# A minibinder against a RimI-like acetylase

The target was the ribosomal protein S18 acetylase RimI-like enzyme from Actinomycetes.

Target sequence: MIIRRRREADLAGCVEALRAVHEADGYPTWWPQDPAVWLSPPGCAAAWVAQDPTGAVLGHVSVVRGVDDPVVAALCGVSTGDLAAVSRLFVAPAARGRGLRLGSALLHAVQQWTSAQGLQLMLDVVDDGAPAVQLYERLGWKLVDLRPADWLTPTGHRHQVRIYLAPDELPQADAIGPH

Starting binder sequence: SENAEFPIIIILVKVGGRVVYINVPPEILILSEEEREKQLLEFFKEVAKKRGLTDLDPEKLAKEVLKVLRQ

This is the structural model for those sequences.
């Protein structure tokens, strides 16, 4: 299993993985009209894939730069141009429960990239008891805001959204040797 | 030059029933192909030695990284 930069040729495999996630989890809530385009949201600066030895994509993450969140920007003492956000993070159901922890590894790639760029990294997540909240808190991400979503569920409700900042130090990777 | 200044490759290997993450040093990844192969091999040999990972195959891992970098 290898984590590397996403290439255009990976997009078909990423869409396959996303479809499996959608069928299993309901993410995204609405299947996008053009899922390959959806994987590069506005402001997408980079993306990574987790690929198995057969060439199958089993995980994905994008990073968005220039996040228009003046509350978080003020909290960090930076301009919104220096904010980045995790986006389109998912792990295929076939890769779950195998001890791989692909979500952690994909987040590490984003954190390493944003640190090298001098960016502040944030994410948001729905506050509905989802396993992702437990993952971020286990990885040392810091809760900095709780606000209503700016979108409605299919039933006309607004979830609460948790806003996290990445920890100041990268999670301890099992890398050995010079960095 | 976009995205080239900090290439990121993380390898996940199973050892003794758990997954080990190996973050390949970015400074190795930006080298010429011949030098990159040499430094990857030395890096994975050092990882195997320092971590006591006798089942790790440094040549195989170096070739897997080089394959990813070629396409």

All structures and changes in binding described here were computed from modelled interfaces, and none was measured.

## The first strand's approach and the flanking helices

The first candidate carried I9V, at a binder loop residue that only grazed the target's I2 and I3. Placed in the starting design, it left predicted binding where it was, and the start remained the running best. Valine grazed the same pair, suggesting that the missing methyl group had contributed little.

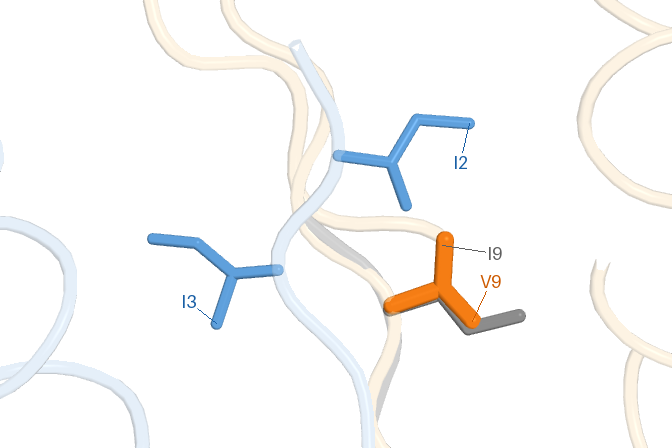
I9V beside the target's I2 and I3, with the old side chain gray, the new one orange and target residues blue. In every panel, a dashed line is a polar contact in that particular model; the text counts only contacts that most of the models share.

E5W and P25L changed two binder loops: E5 had no lasting target contact, while P25 rested against the target's P178. All told, the variant was predicted to bind far more weakly. It could not be placed reliably on the target, and either the bulky tryptophan or the loss of proline's rigidity might have been responsible.

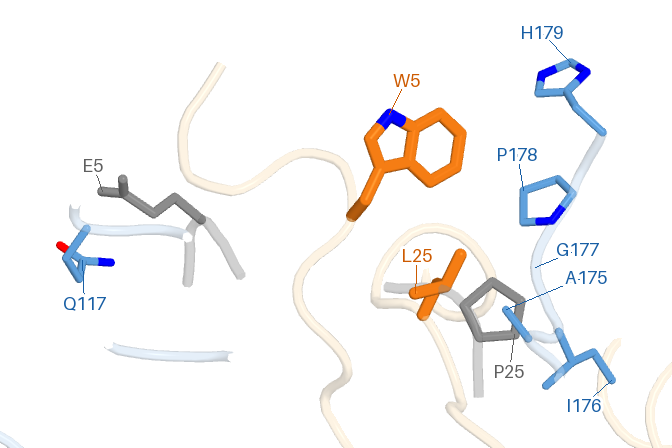
P25L and E5W, with the target's Q117 and A175 through H179.

K50R and L69F altered the binder's helices, where K50 had no settled partner and L69 brushed the target's R7. Judged against the running best, they conferred no appreciable change in computed binding and were not kept. R50 formed a salt bridge with the target's D174, and F69 still only brushed R7. The binder's R18 and R51 already paired with D174, so another positive charge may have been redundant.

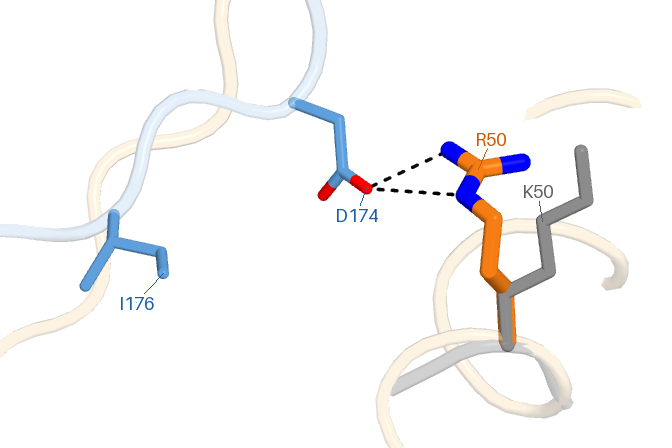
K50R near the target's D174 and I176.

F6L replaced a binder ring lying on the target's A116, and E46Y changed a helix residue without a steady contact. On this prediction, the pair would make binding weaker. Y46 reached the target's I176, but L6 held no contact and the binder's I8 left the target's W48. A loosened loop may have outweighed the new packing, although neither mutation was tried alone.

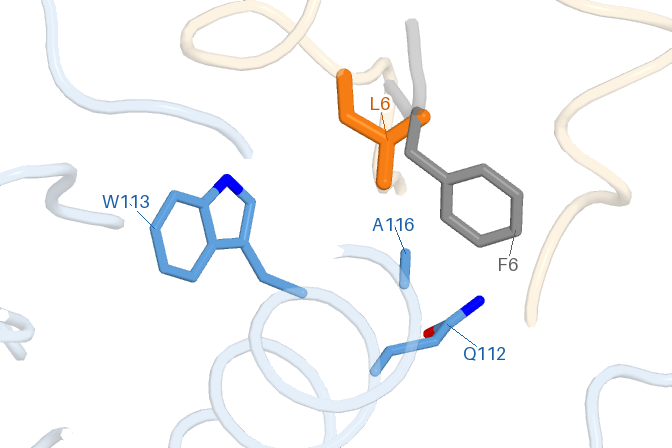
F6L with the target's Q112, W113 and A116.

## The two strands

N23L replaced an amide on the binder's second strand that hydrogen-bonded to the target's Q112. Placed in the running best, it left modelled binding about the same and was set aside. Leucine lay against Q112 instead, so packing may have compensated for the lost bond.

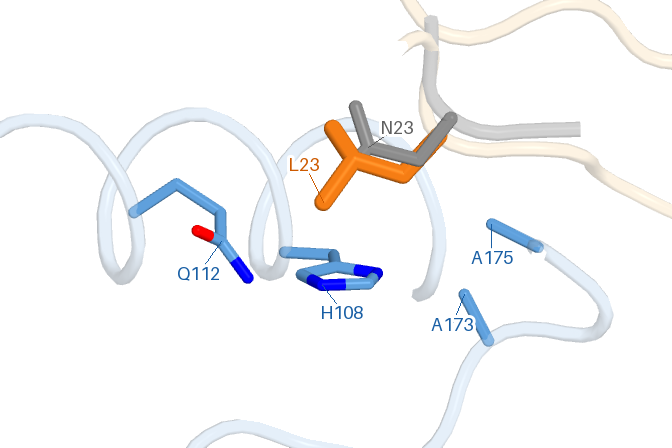
N23L among the target's H108, Q112, A173 and A175.

K14S and F43L shortened two binder residues in slight contact, K14 with the target's R98 and F43 with its I176 and G177. Overall, this variant was expected to bind far more weakly. No dependable bound arrangement emerged, and such light contacts do not explain the loss. The helical F43 may have supported the binder's own fold.

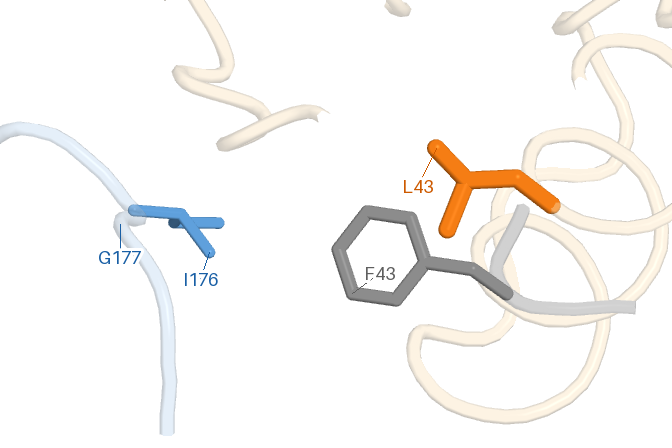
F43L beside the target's I176 and G177.

L12K came with N23Q. On the binder's first strand, L12 paired backbones with the target's M1 and nestled against its M1, I3 and A105, while N23 bonded to the target's Q112. Against the running best, the mutations conferred greatly diminished predicted binding. The binder's position became uncertain, plausibly because lysine brought a charge into a nonpolar patch, though N23Q may have contributed.

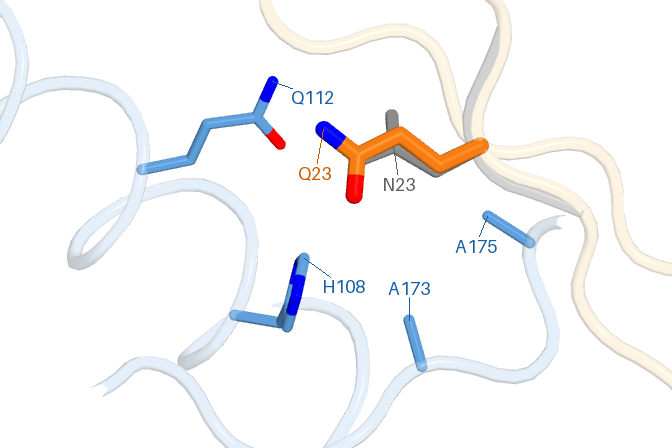
N23Q laid onto the earlier design's pose, with the target's H108, Q112, A173 and A175.

I10F and N23Y put a ring on each binder strand. I10 paired backbones with the target's I3 and touched its H108 and A109, and N23 bonded to its Q112. By this prediction, the mutations would weaken binding. F10 kept the backbone pairing, and Y23 bonded to the target's H108 and I176 backbone. However, the binder's F6 lost the target's A116, and its I8 lost the target's W48 and A109, as though the added bulk had displaced that loop.

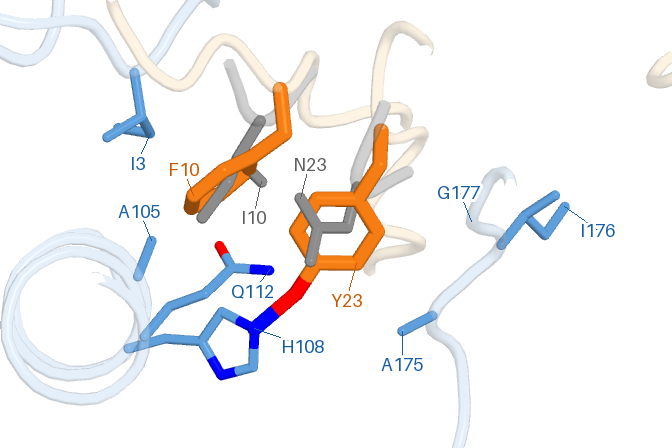
I10F and N23Y with target residues including I3, H108, Q112 and I176.

E5K reversed the charge of the binder's unengaged E5, while L12R replaced the leucine seated against the target's M1, I3 and A105. Placed in the running best, they shifted computed binding sharply for the worse. No trustworthy complex resulted. Both candidates with a charge at position 12 had now fared badly, suggesting a cost for burying it, although each carried another mutation.

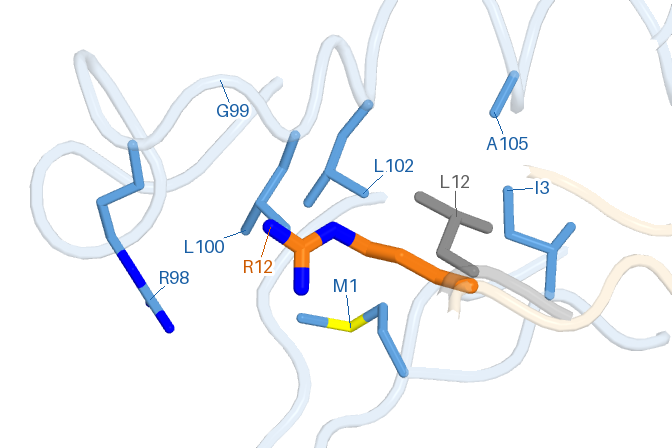
L12R laid onto the earlier design's pose, with target residues including M1, I3, L102 and A105.

V19P changed a residue on the binder's second strand that leaned on the target's L100. All told, the variant was predicted to bind more strongly, and it became the running best. Proline kept L100 and added the target's P178, while the binder's I10 reached the target's I176. Proline restricts the backbone and may have held the strand in a shape suited to these target loops.

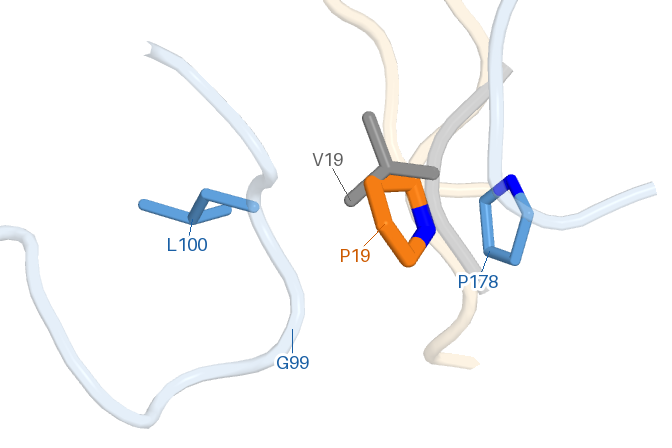
V19P with the target's G99, L100 and P178.

## The amino-terminal loop

I8Q and I9M changed neighbors in the binder's loop. I8 sat among the target's W48, A109, Q112 and W113, and I9 now lay against its I2. Judged against the running best, the pair conferred no clear change in modelled binding and was not retained. Q8 hydrogen-bonded to W48, Q112 and the A109 backbone, while M9 stayed on I2. The site apparently accepted polar bonds in place of nonpolar packing.

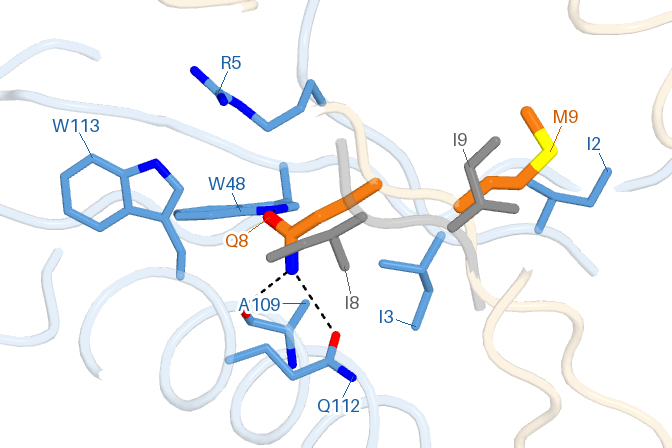
I8Q and I9M with target residues including I2, W48, A109 and Q112.

I8Q was then combined with E5D, replacing the same packed isoleucine and a binder glutamate that skimmed the target's R5. On this prediction, the pair would make binding stronger, and both mutations joined V19P in the running best. Q8 made the same hydrogen bonds as before, while D5 formed a salt bridge with R5 and a hydrogen bond with the target's W113. The shorter acid probably positioned its charge better, but E5D was never tested without Q8.

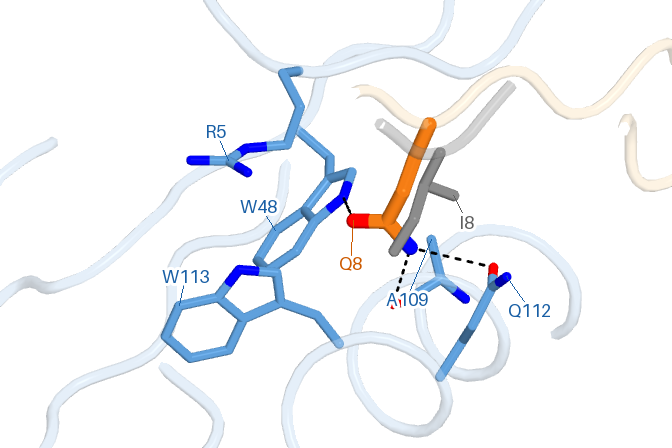
I8Q among the target's R5, W48, A109, Q112 and W113.

## Contacts with the target's loops and chain ends

L12V and R51Y came together. The binder's L12 now touched the target's M1 and L102, and its R51 lay against the target's A175, bonding to that backbone. Overall, the variant was computed to bind more strongly, and both mutations were carried forward. V12 kept the backbone pairing with M1 and contacted the target's M1, I3, L100 and L102, while Y51 settled on its I176. The binder's Y21 and N23 also gained bonds to the backbone of the target's tail. Valine's preference for strands and tyrosine's broad face could each have helped.

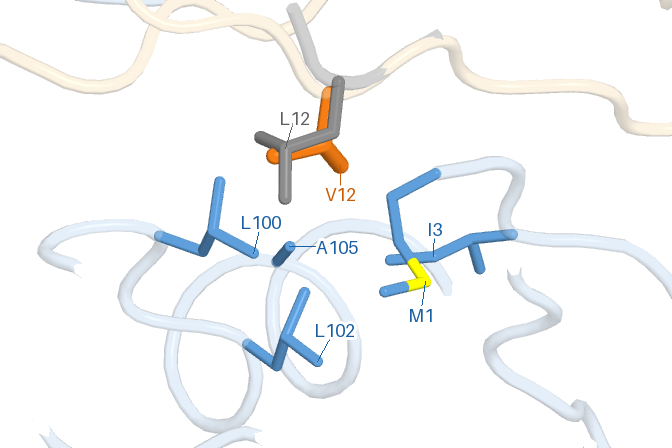
L12V with the target's M1, I3, L100, L102 and A105.

K14Q was paired with Y21S. The binder's K14 bonded to the target's R98 backbone and touched its L100. The binder's Y21 covered the target's S104 and A105 and bonded to its backbone at R101, D174 and I176. Against the running best, the mutations conferred essentially no change in predicted binding and were dropped. Q14 preserved lysine's contacts, whereas S21 hardly reached the target. The contacts do not explain why this cost so little.

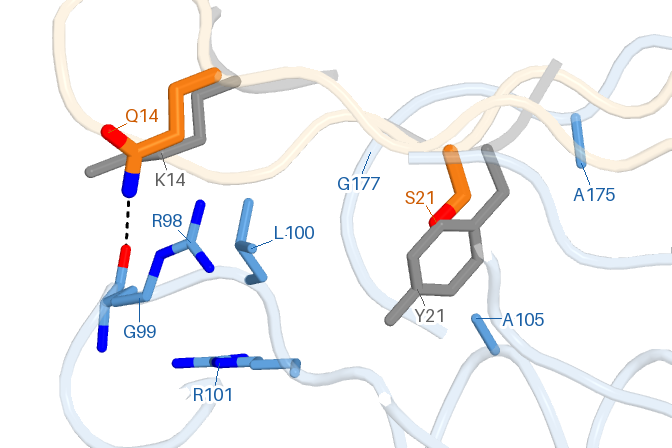
Y21S and K14Q with target residues including R98, L100, R101 and A105.

N3H and P19F replaced a binder asparagine that bonded to the target's R65 and touched its Q117, and the proline resting on the target's L100 and R101. The prediction was that binding would be weaker. H3 lost the bond, F19 exchanged L100 for the target's R98, and the binder's K14 lost its hold on both R98 and L100. Either the missing polar bond or the loss of proline's constraint could account for the decline.

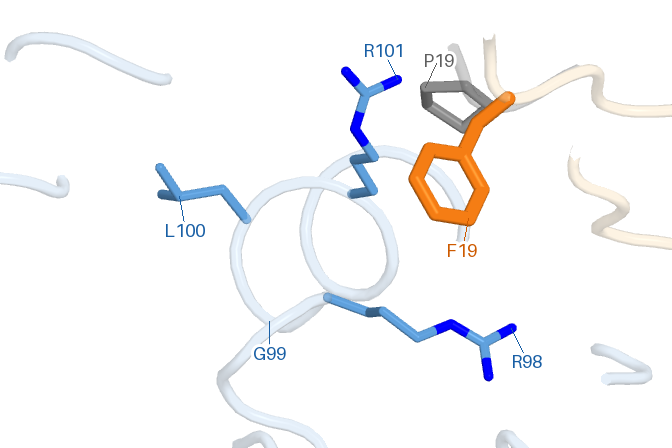
P19F beside the target's R98, G99, L100 and R101.

K14V removed the binder lysine that bonded to the target's R98 backbone and lay along its L100. Placed in the running best, it left expected binding about where it was and was not adopted. Valine retained only the L100 contact, implying that the charge and hydrogen bond were dispensable.

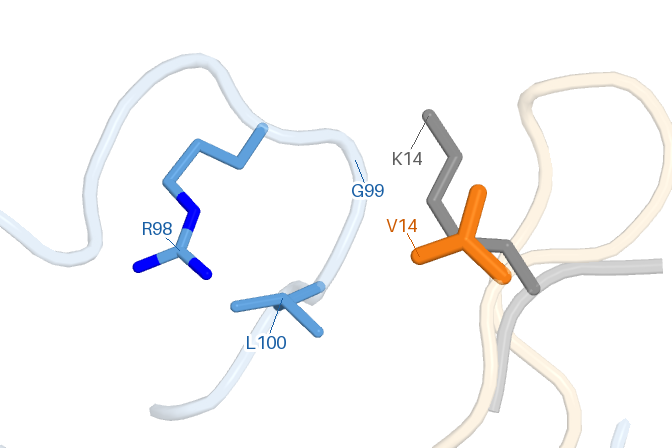
K14V with the target's R98, G99 and L100.

V65W enlarged a residue in the binder's third helix that just reached the target's I2. All told, the variant was predicted to bind far more weakly. Tryptophan pressed against I2, but the binder's Y21 and N23 lost bonds to the target's backbone at D174 and I176, respectively. The large ring may have shifted the binder enough to loosen its pairing with the tail.

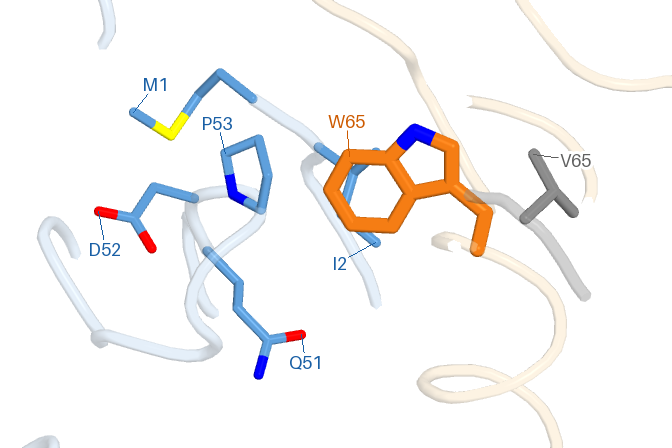
V65W with the target's M1, I2, Q51, D52 and P53.

## The interface as a whole

The best design carried E5D, I8Q, L12V, V19P and R51Y. It was predicted to bind far better than the start, through a confidently modelled interface.

Final binder sequence: SENADFPQIIIVVKVGGRPVYINVPPEILILSEEEREKQLLEFFKEVAKKYGLTDLDPEKLAKEVLKVLRQ

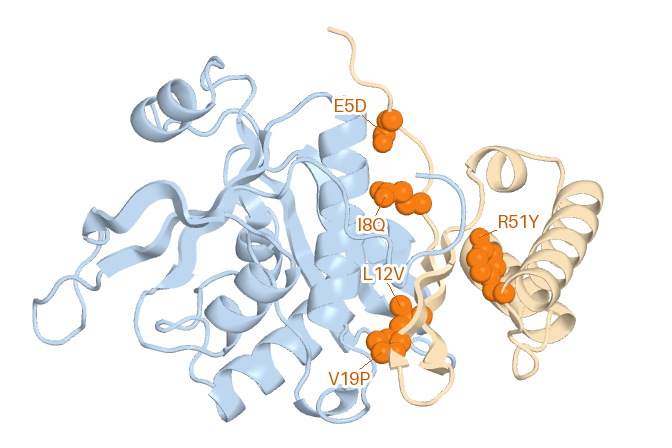
The final complex, with the target pale blue, the binder pale orange and side chains that differ from the start as orange spheres.

The predictions favored a binder strand whose I10 and V12 paired backbones with the target's I3 and M1, presenting aliphatic side chains to the surrounding nonpolar patch. In the preceding binder loop, they favored aspartate at 5 facing the target's R5, a ring at 6 on its W113 and A116, and glutamine at 8 bonding to its W48 and Q112. Proline at binder position 19 suited the target's L100 loop. The binder's second strand paired with the target's tail, where R18 met the target's D174 and V20, V47 and Y51 gathered around its I176. Binder positions 9, 14, 21 and 23 tolerated some substitution.

The predictions disfavored tryptophan at binder position 65. On the less certain evidence of paired mutations, they also argued against a positive charge at 12, rings at both 10 and 23, and replacing N3, F6, P19, P25 or F43. Added local contacts were a poor bargain when the binder's loop or its pairing with the target's tail loosened in exchange.